# Nanobody variants against YdaS

The target is the DNA-binding transcriptional regulator YdaS (Cro superfamily) from Martelella.

Target sequence: MKARLSSKDMLAESRKICLQTGMEYFCTLAKQTAGGPVALAKAIGNVSPQAVSQWKRVPAGRVLQVERIVSISRHDLRPDIYGHHSSELEAE

Starting nanobody, numbered sequentially along the chain: QVQLVESGGGLVQAGGSLRLSCAASESISSFFAMGWFRQAPGPEREFVATILRRRGRTYYRNSVKGRFTISRDNAKNTVYLQMNNMKPEDTAVYYCAALEDMTGLGISDYKYWGQGTQVTVSS

Folding the sequences together gives this model.
């Protein structure tokens, strides 16, 4: 049996999908920016390349490290934790 | 159907500069992202640089940061890659690519690709 979704529920589901897609995009971009999963794992330390290769999103505990290594904002990597970008004029 | 045409490749001495251009047949402001990738002799195509539509934010492979600059000119429907202080390891075929939207998964979902332009850096 299929549950009926309201307009509000469908909008919320769309935003959830966009959030997950965005986190996966920037996770992949982080790996590519570093030079691949091996290079990123080496730069982070104490994480295997195999684990990094399997990431669909940057783990919460690694976000600030990854941001520093590849210059991808925490707000792009994990907006579910840090919120969305406030502005491209945002300091540091 | 979007067409991307790269130009500006060639032979350059180590330490030299080249500027690549990528002309699009449609407005580049309609894409989520445009980027440059390269493939050396060997198996893997690698990310070089991307520019996002939103706010024009740019991202670079770490090994080219400070040497390469991606930019765009929306009026000319063209994306550029300025490559300075070039090194022999920059030798590759360079491809322009466009990502229509973020519904794909990562940079491998770039839908449109140019035919590539050869860049060779001699020592």
């Amino acid at each position: 049996m299929k549950a009926r979704l309201s307009s509000k529920d469908m909008l919320a589901e769309s935003r959830k999908i966009c959030l997950q897609t965005g986190m996966e995009y920037f996770c992949t971009l982080a790996k590519q920016t570093a030079g691949g999963p091996v290079a990123l794992a080496k730069a982070i330390g104490n994480v295997s390349p195999q684990a990094v290769s399997q990431w669909k999103r940057v783990p919460a505990g690694r976000v600030l490290q990854v941001e520093r290594i590849v210059s991808i904002s925490r707000h792009d990597l994990r907006p579910d934790i840090y919120g969305h970008h406030s502005s491209e004029l945002e300091a540091e | 159907q979007v067409q991307l045409v790269e130009s500006g490749g060639g032979l350059v001495q180590a330490g030299g500069s080249l500027r690549l251009s990528c002309a699009a047949s449609e407005s580049i402001s309609s894409f989520f992202a445009m980027g440059w990738f390269r493939q050396a002799p060997g198996p893997e195509r690698e990310f070089v640089a991307t520019i996002l539509r939103r706010r024009g934010r740019t991202y670079y492979r770490n090994s080219v940061k400070g040497r390469f600059t991606i930019s765009r000119d929306n009026a000319k429907n063209t994306v550029y890659l300025q490559m300075n202080n070039m090194k022999p390891e920059d030798t590759a075929v360079y491809y322009c690519a466009a990502l229509e939207d973020m519904t794909g998964l990562g940079i491998s979902d770039y839908k449109y690709w140019g035919q590539g332009t050869q860049v060779t850096v001699s020592s």

All structures and effects on binding are computed estimates, not experimental measurements.

## 1. Leu52→Phe, Gly106→Ala and Ile107→Val

The binder's Leu52, in CDR2, packs against target Phe26, while Gly106 and Ile107 in CDR3 graze target Thr28 and Gln32, respectively. The variant ranks lower than the starting design, which remains the current lead. Phe52 reaches both Tyr25 and Phe26, and framework Lys65 gains a hydrogen bond to target Ser71, but Ala106 and Val107 make no stable contact. The three effects cannot be separated here.

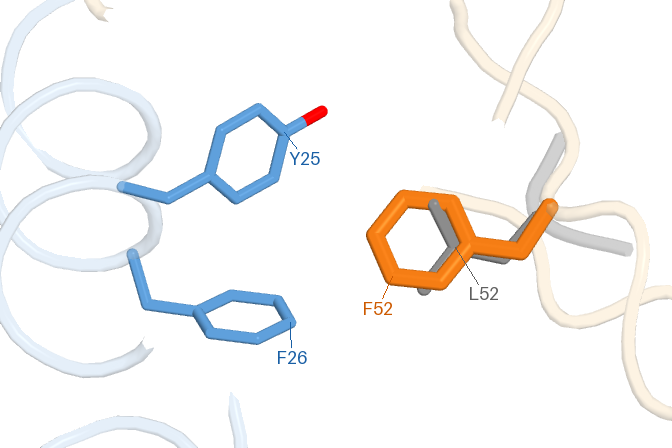
Leu52→Phe beside target Tyr25 and Phe26, with the old side chain gray, the new one orange and target residues blue. Here and below, any dashes link polar atoms that lie close in one sampled model; a bond that most other predictions lack is treated as absent in the text.

## 2. Ile107→Val

This mutation alone shortens the CDR3 side chain that brushes target Gln32. The ranking is essentially unchanged, and the starting design is kept. Val107 packs against Gln32, so the extra carbon seems dispensable. The previous decline therefore more likely involves position 52 or 106.

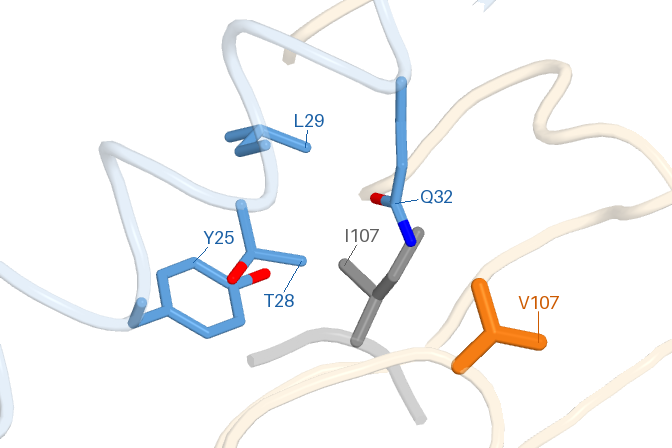
Ile107→Val with target Tyr25, Thr28, Leu29 and Gln32.

## 3. Leu99→Lys

Leu99 in CDR3 lies against target Tyr25. With lysine here, the variant ranks better and becomes the current lead. Lys99 has no persistent target contact in this model, so the contacts do not explain the gain. A charged, flexible side chain may simply suit a partly exposed position.

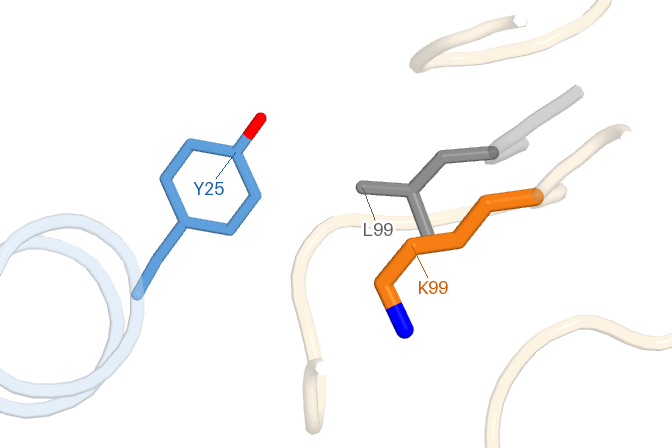
Leu99→Lys near target Tyr25.

## 4. Leu52→Met

In the current lead, Leu52 rests on target Tyr25. Methionine ranks worse and is not adopted. Met52 touches the same tyrosine, so no lost contact accounts for the result; a flexible, unbranched chain may fill the space less snugly.

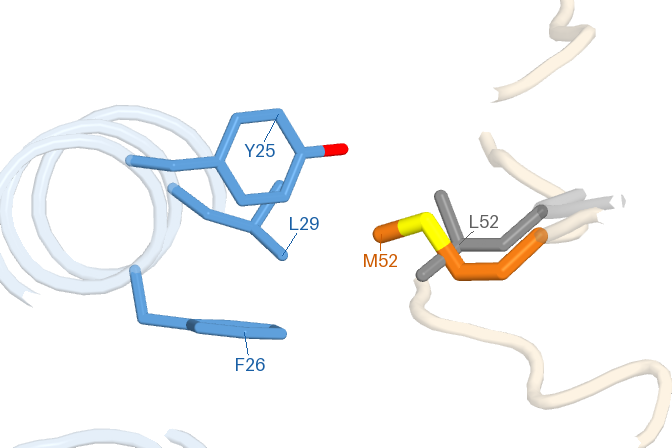
Leu52→Met with target Tyr25, Phe26 and Leu29.

## 5. Phe32→Met

Phe32 in CDR1 also packs against target Tyr25, pairing two aromatic side chains. This variant ranks below the current lead. Met32 fails to hold the contact, suggesting that a flexible hydrophobic chain is a poor substitute for the flat ring.

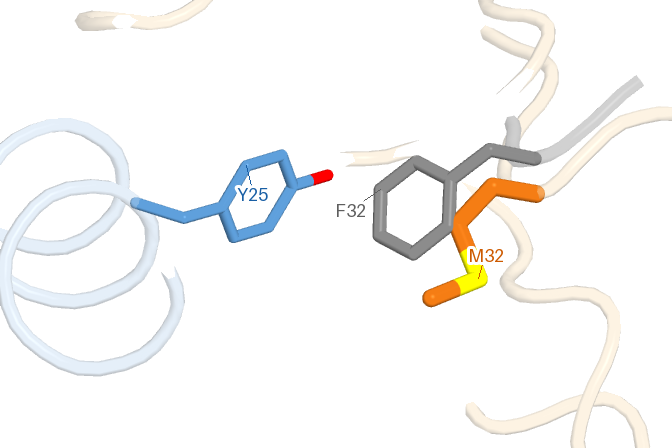
Phe32→Met near target Tyr25.

## 6. Leu105→Thr

Leu105 in CDR3 covers target Tyr25, Thr28 and Leu29, and its backbone hydrogen-bonds to Gln32. The variant ranks about level with the current lead, which stays. Thr105 instead packs against Glu24, and its backbone bonds to Thr28. This stretch of the loop appears able to sit on the target helix in more than one way.

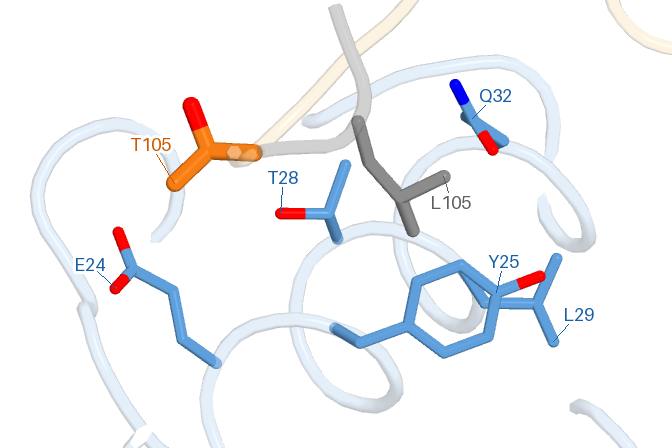
Leu105→Thr with target Glu24, Tyr25, Thr28, Leu29 and Gln32.

## 7. Arg53→Asn, Arg57→Asn and Tyr59→Met

All three positions are in CDR2. Arg53 has no stable target contact, Arg57 forms salt bridges with target Asp76 and Glu88, and Tyr59 packs against target Phe26, Leu29 and Ile72. The variant ranks far worse and is discarded. No reliable binding arrangement is predicted, so new contacts cannot be assigned. Losing both the charge pairing and the ring on the hydrophobic patch is a plausible cause, though no mutation is isolated.

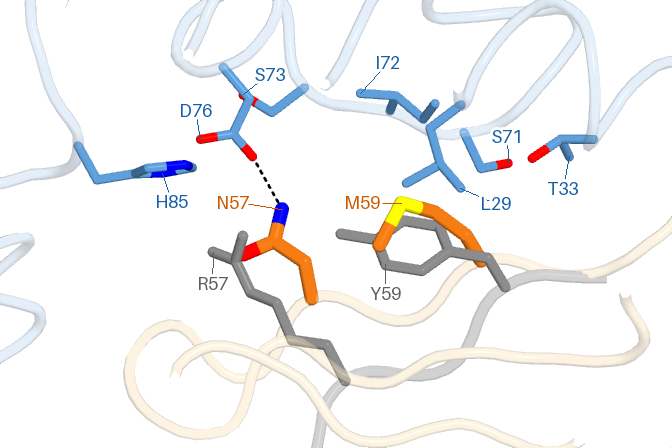
Tyr59→Met and Arg57→Asn with target Leu29, Thr33, Ser71, Ile72, Ser73, Asp76 and His85.

## 8. Phe32→Trp

This mutation enlarges the CDR1 ring that meets target Tyr25. The result ranks lower, so phenylalanine stays. Trp32 only skims the tyrosine. Aromatic character alone is evidently insufficient, and the larger indole may be harder to seat.

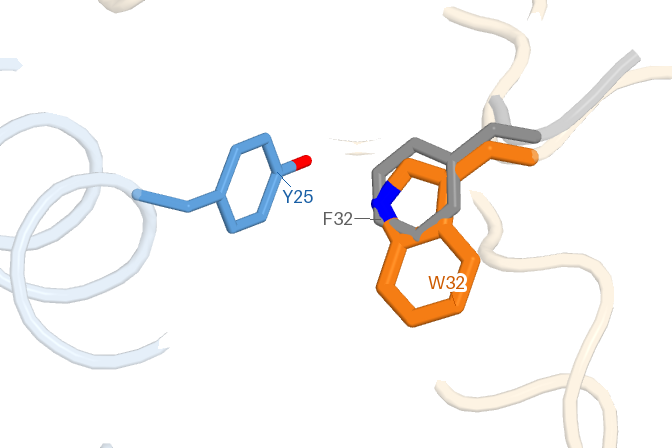
Phe32→Trp near target Tyr25.

## 9. Phe32→Leu

A branched aliphatic side chain replaces the ring packed on target Tyr25. The variant ranks worse than the current lead. Like methionine, Leu32 makes no lasting contact, probably because it lacks the reach and flat face of phenylalanine.

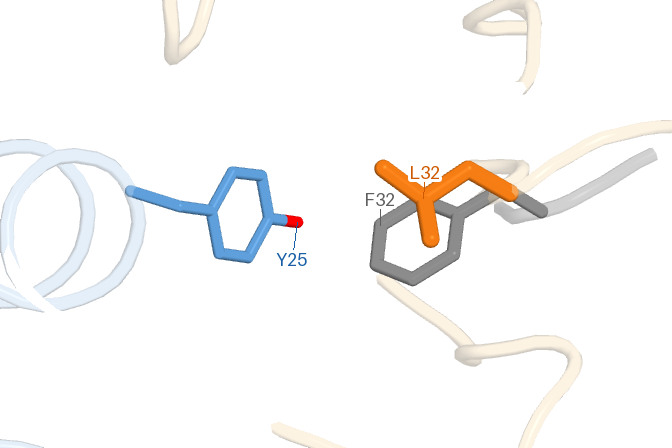
Phe32→Leu near target Tyr25.

## 10. Met102→Arg

Met102 in CDR3 lies across target Thr21 and Tyr25. Arginine ranks far lower and is not carried forward. Arg102 keeps the contact with Thr21 but loses Tyr25. The site likely prefers an uncharged side chain that can settle against the tyrosine ring.

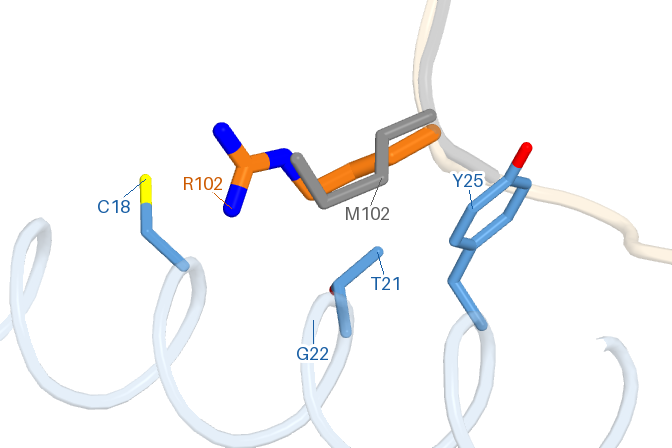
Met102→Arg with target Cys18, Thr21, Gly22 and Tyr25.

## 11. Phe32→His

Here a smaller, polar ring takes the place of the phenylalanine against target Tyr25. The variant ranks far below the current lead. His32 both packs against Tyr25 and hydrogen-bonds to it, but the binder's Met102 loses its contact with target Thr21. The new bond apparently does not compensate for a less hydrophobic ring and altered CDR3 packing.

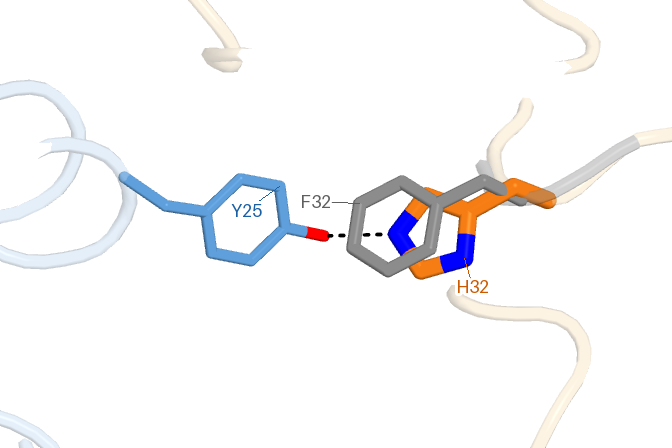
Phe32→His near target Tyr25.

## 12. Arg53→His

Arg53 in CDR2 makes no consistent contact with the target. Histidine leaves the ranking much the same, and the current lead is retained. His53 is equally uninvolved. This arginine seems expendable, which points toward positions 57 and 59 as the source of the decline in variant 7.

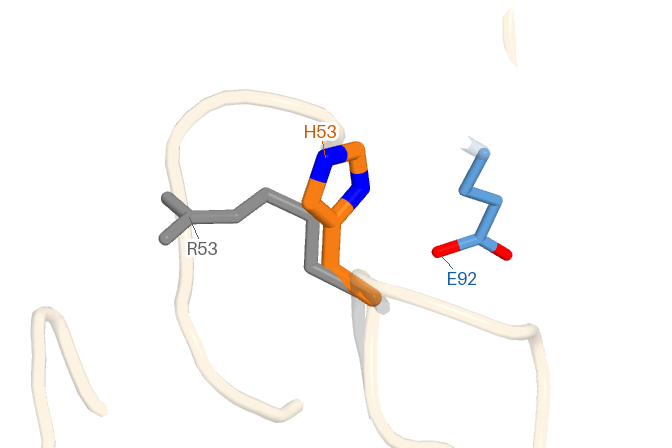
Arg53→His with target Glu92.

## 13. Leu52→Ile, Tyr59→Trp and Leu105→His

In CDR2, Leu52 contacts target Tyr25, and Tyr59 sits on target Phe26, Leu29 and Ile72. In CDR3, Leu105 packs against Tyr25, Thr28 and Leu29, with a backbone hydrogen bond to Gln32. The combination ranks higher, and all three mutations enter the current lead.

Trp59 covers the same hydrophobic patch as the tyrosine, while Ile52 only grazes Tyr25 and His105 packs against Thr28 alone. The broader indole may cover that patch more fully, but the contacts show no clear gain and no single mutation can be credited.

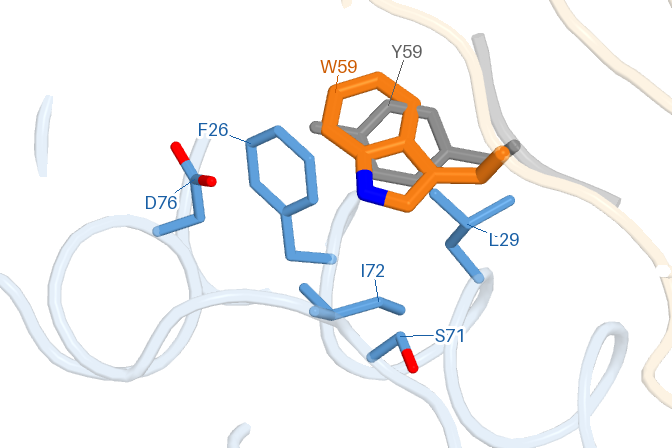
Tyr59→Trp with target Phe26, Leu29, Ser71, Ile72 and Asp76.

## 14. Ile52→Phe, Arg55→Met and Arg57→Trp

Within CDR2, Ile52 brushes target Tyr25 and Arg55 rests on target Ser87. Arg57 forms a salt bridge with target Asp76 and a hydrogen bond to His85. This variant ranks far worse, leaving the current lead in place. The prediction yields no dependable placement on the target. As in variant 7, Arg57 is replaced along with other residues, which suggests, without proving, that its pairing with Asp76 anchors the loop.

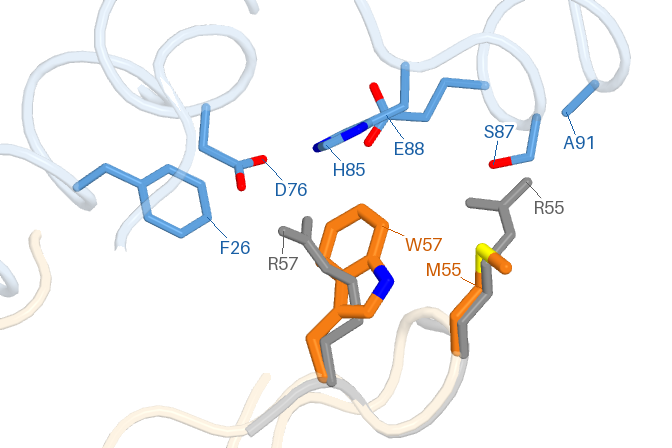
Arg57→Trp and Arg55→Met, overlaid on the earlier design's pose, with target Phe26, Asp76, His85, Ser87, Glu88 and Ala91.

## 15. Phe32→Trp, Arg55→Tyr and Gly106→Thr

The binder's Phe32 packs against target Tyr25, Arg55 contacts Ser87, and Gly106 lightly touches Thr28 and Gln32. Together the mutations rank lower, and none is kept. Tyr55 hydrogen-bonds to the backbone of Ser87 and packs against Ser87, Glu88 and Ala91. Trp32 stays on Tyr25, while Thr106 makes no stable contact. Tryptophan at position 32 already ranks worse alone and may mask any benefit from Tyr55.

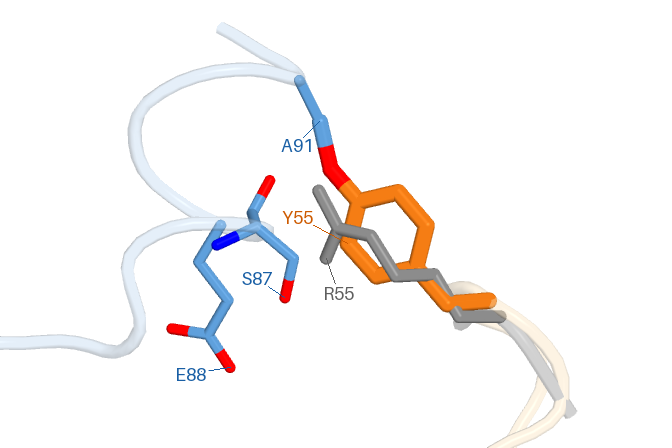
Arg55→Tyr with target Ser87, Glu88 and Ala91.

## 16. Phe32→Ile, Met102→Leu and Gly106→Lys

The binder's Phe32 meets target Tyr25, Met102 spans Thr21, Gly22 and Tyr25, and Gly106 skims Thr28 and Gln32. The variant ranks far lower and is not adopted. Ile32 loses Tyr25, Leu102 retains only Tyr25, and Lys106 remains peripheral. The binder's Thr50 gains a contact with target Leu29. Reduced packing around Thr21, Gly22 and Tyr25 is a likely cause, although the individual effects are unresolved.

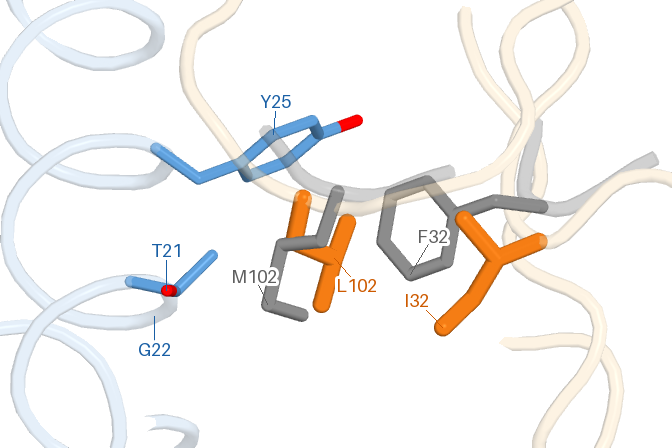
Met102→Leu and Phe32→Ile with target Thr21, Gly22 and Tyr25.

## Final design

The best design is variant 13, which carries Leu52→Ile, Tyr59→Trp, Leu99→Lys and Leu105→His. It ranks better than the starting design, and its interface is predicted with confidence.

Final sequence: QVQLVESGGGLVQAGGSLRLSCAASESISSFFAMGWFRQAPGPEREFVATIIRRRGRTWYRNSVKGRFTISRDNAKNTVYLQMNNMKPEDTAVYYCAAKEDMTGHGISDYKYWGQGTQVTVSS

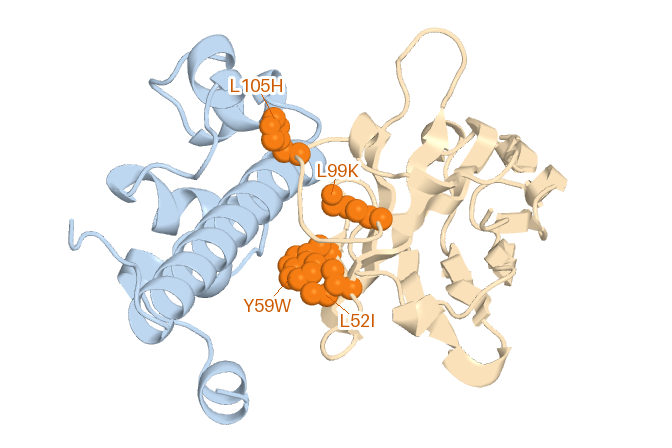
The final complex, with the target pale blue, the binder pale orange and the side chains that differ from the start as orange spheres.

## What the predictions favor

The predictions favor close packing around target Tyr25. Binder position 32 does best with phenylalanine, since methionine, leucine, tryptophan and histidine each rank lower. Position 102 suits the long, uncharged methionine, which also reaches target Thr21 and Gly22. Lysine is preferred to leucine at position 99 and packs against Tyr25 in the final model.

In CDR2, the higher-ranking designs place a large aromatic side chain at position 59 over target Phe26, Leu29 and Ile72, with Arg57 paired to Asp76. Support for both comes from contacts and combined mutations. Position 52 appears to suit a branched aliphatic residue.

The framework also contributes, although it is not varied here. Phe47 packs against target Leu29, Gln32 and Thr33, Asn62 hydrogen-bonds to the backbones of Thr33 and Ile69, and Lys65 bonds to the Val70 backbone and to Ser71.

Positions 53, 105 and 107 tolerate the single mutations tried. The predictions argue against replacing Phe32, putting arginine at position 102 or removing Arg57 together with its neighbors. They also caution against judging a mutation by added contacts, since variants that gain a hydrogen bond can still rank lower.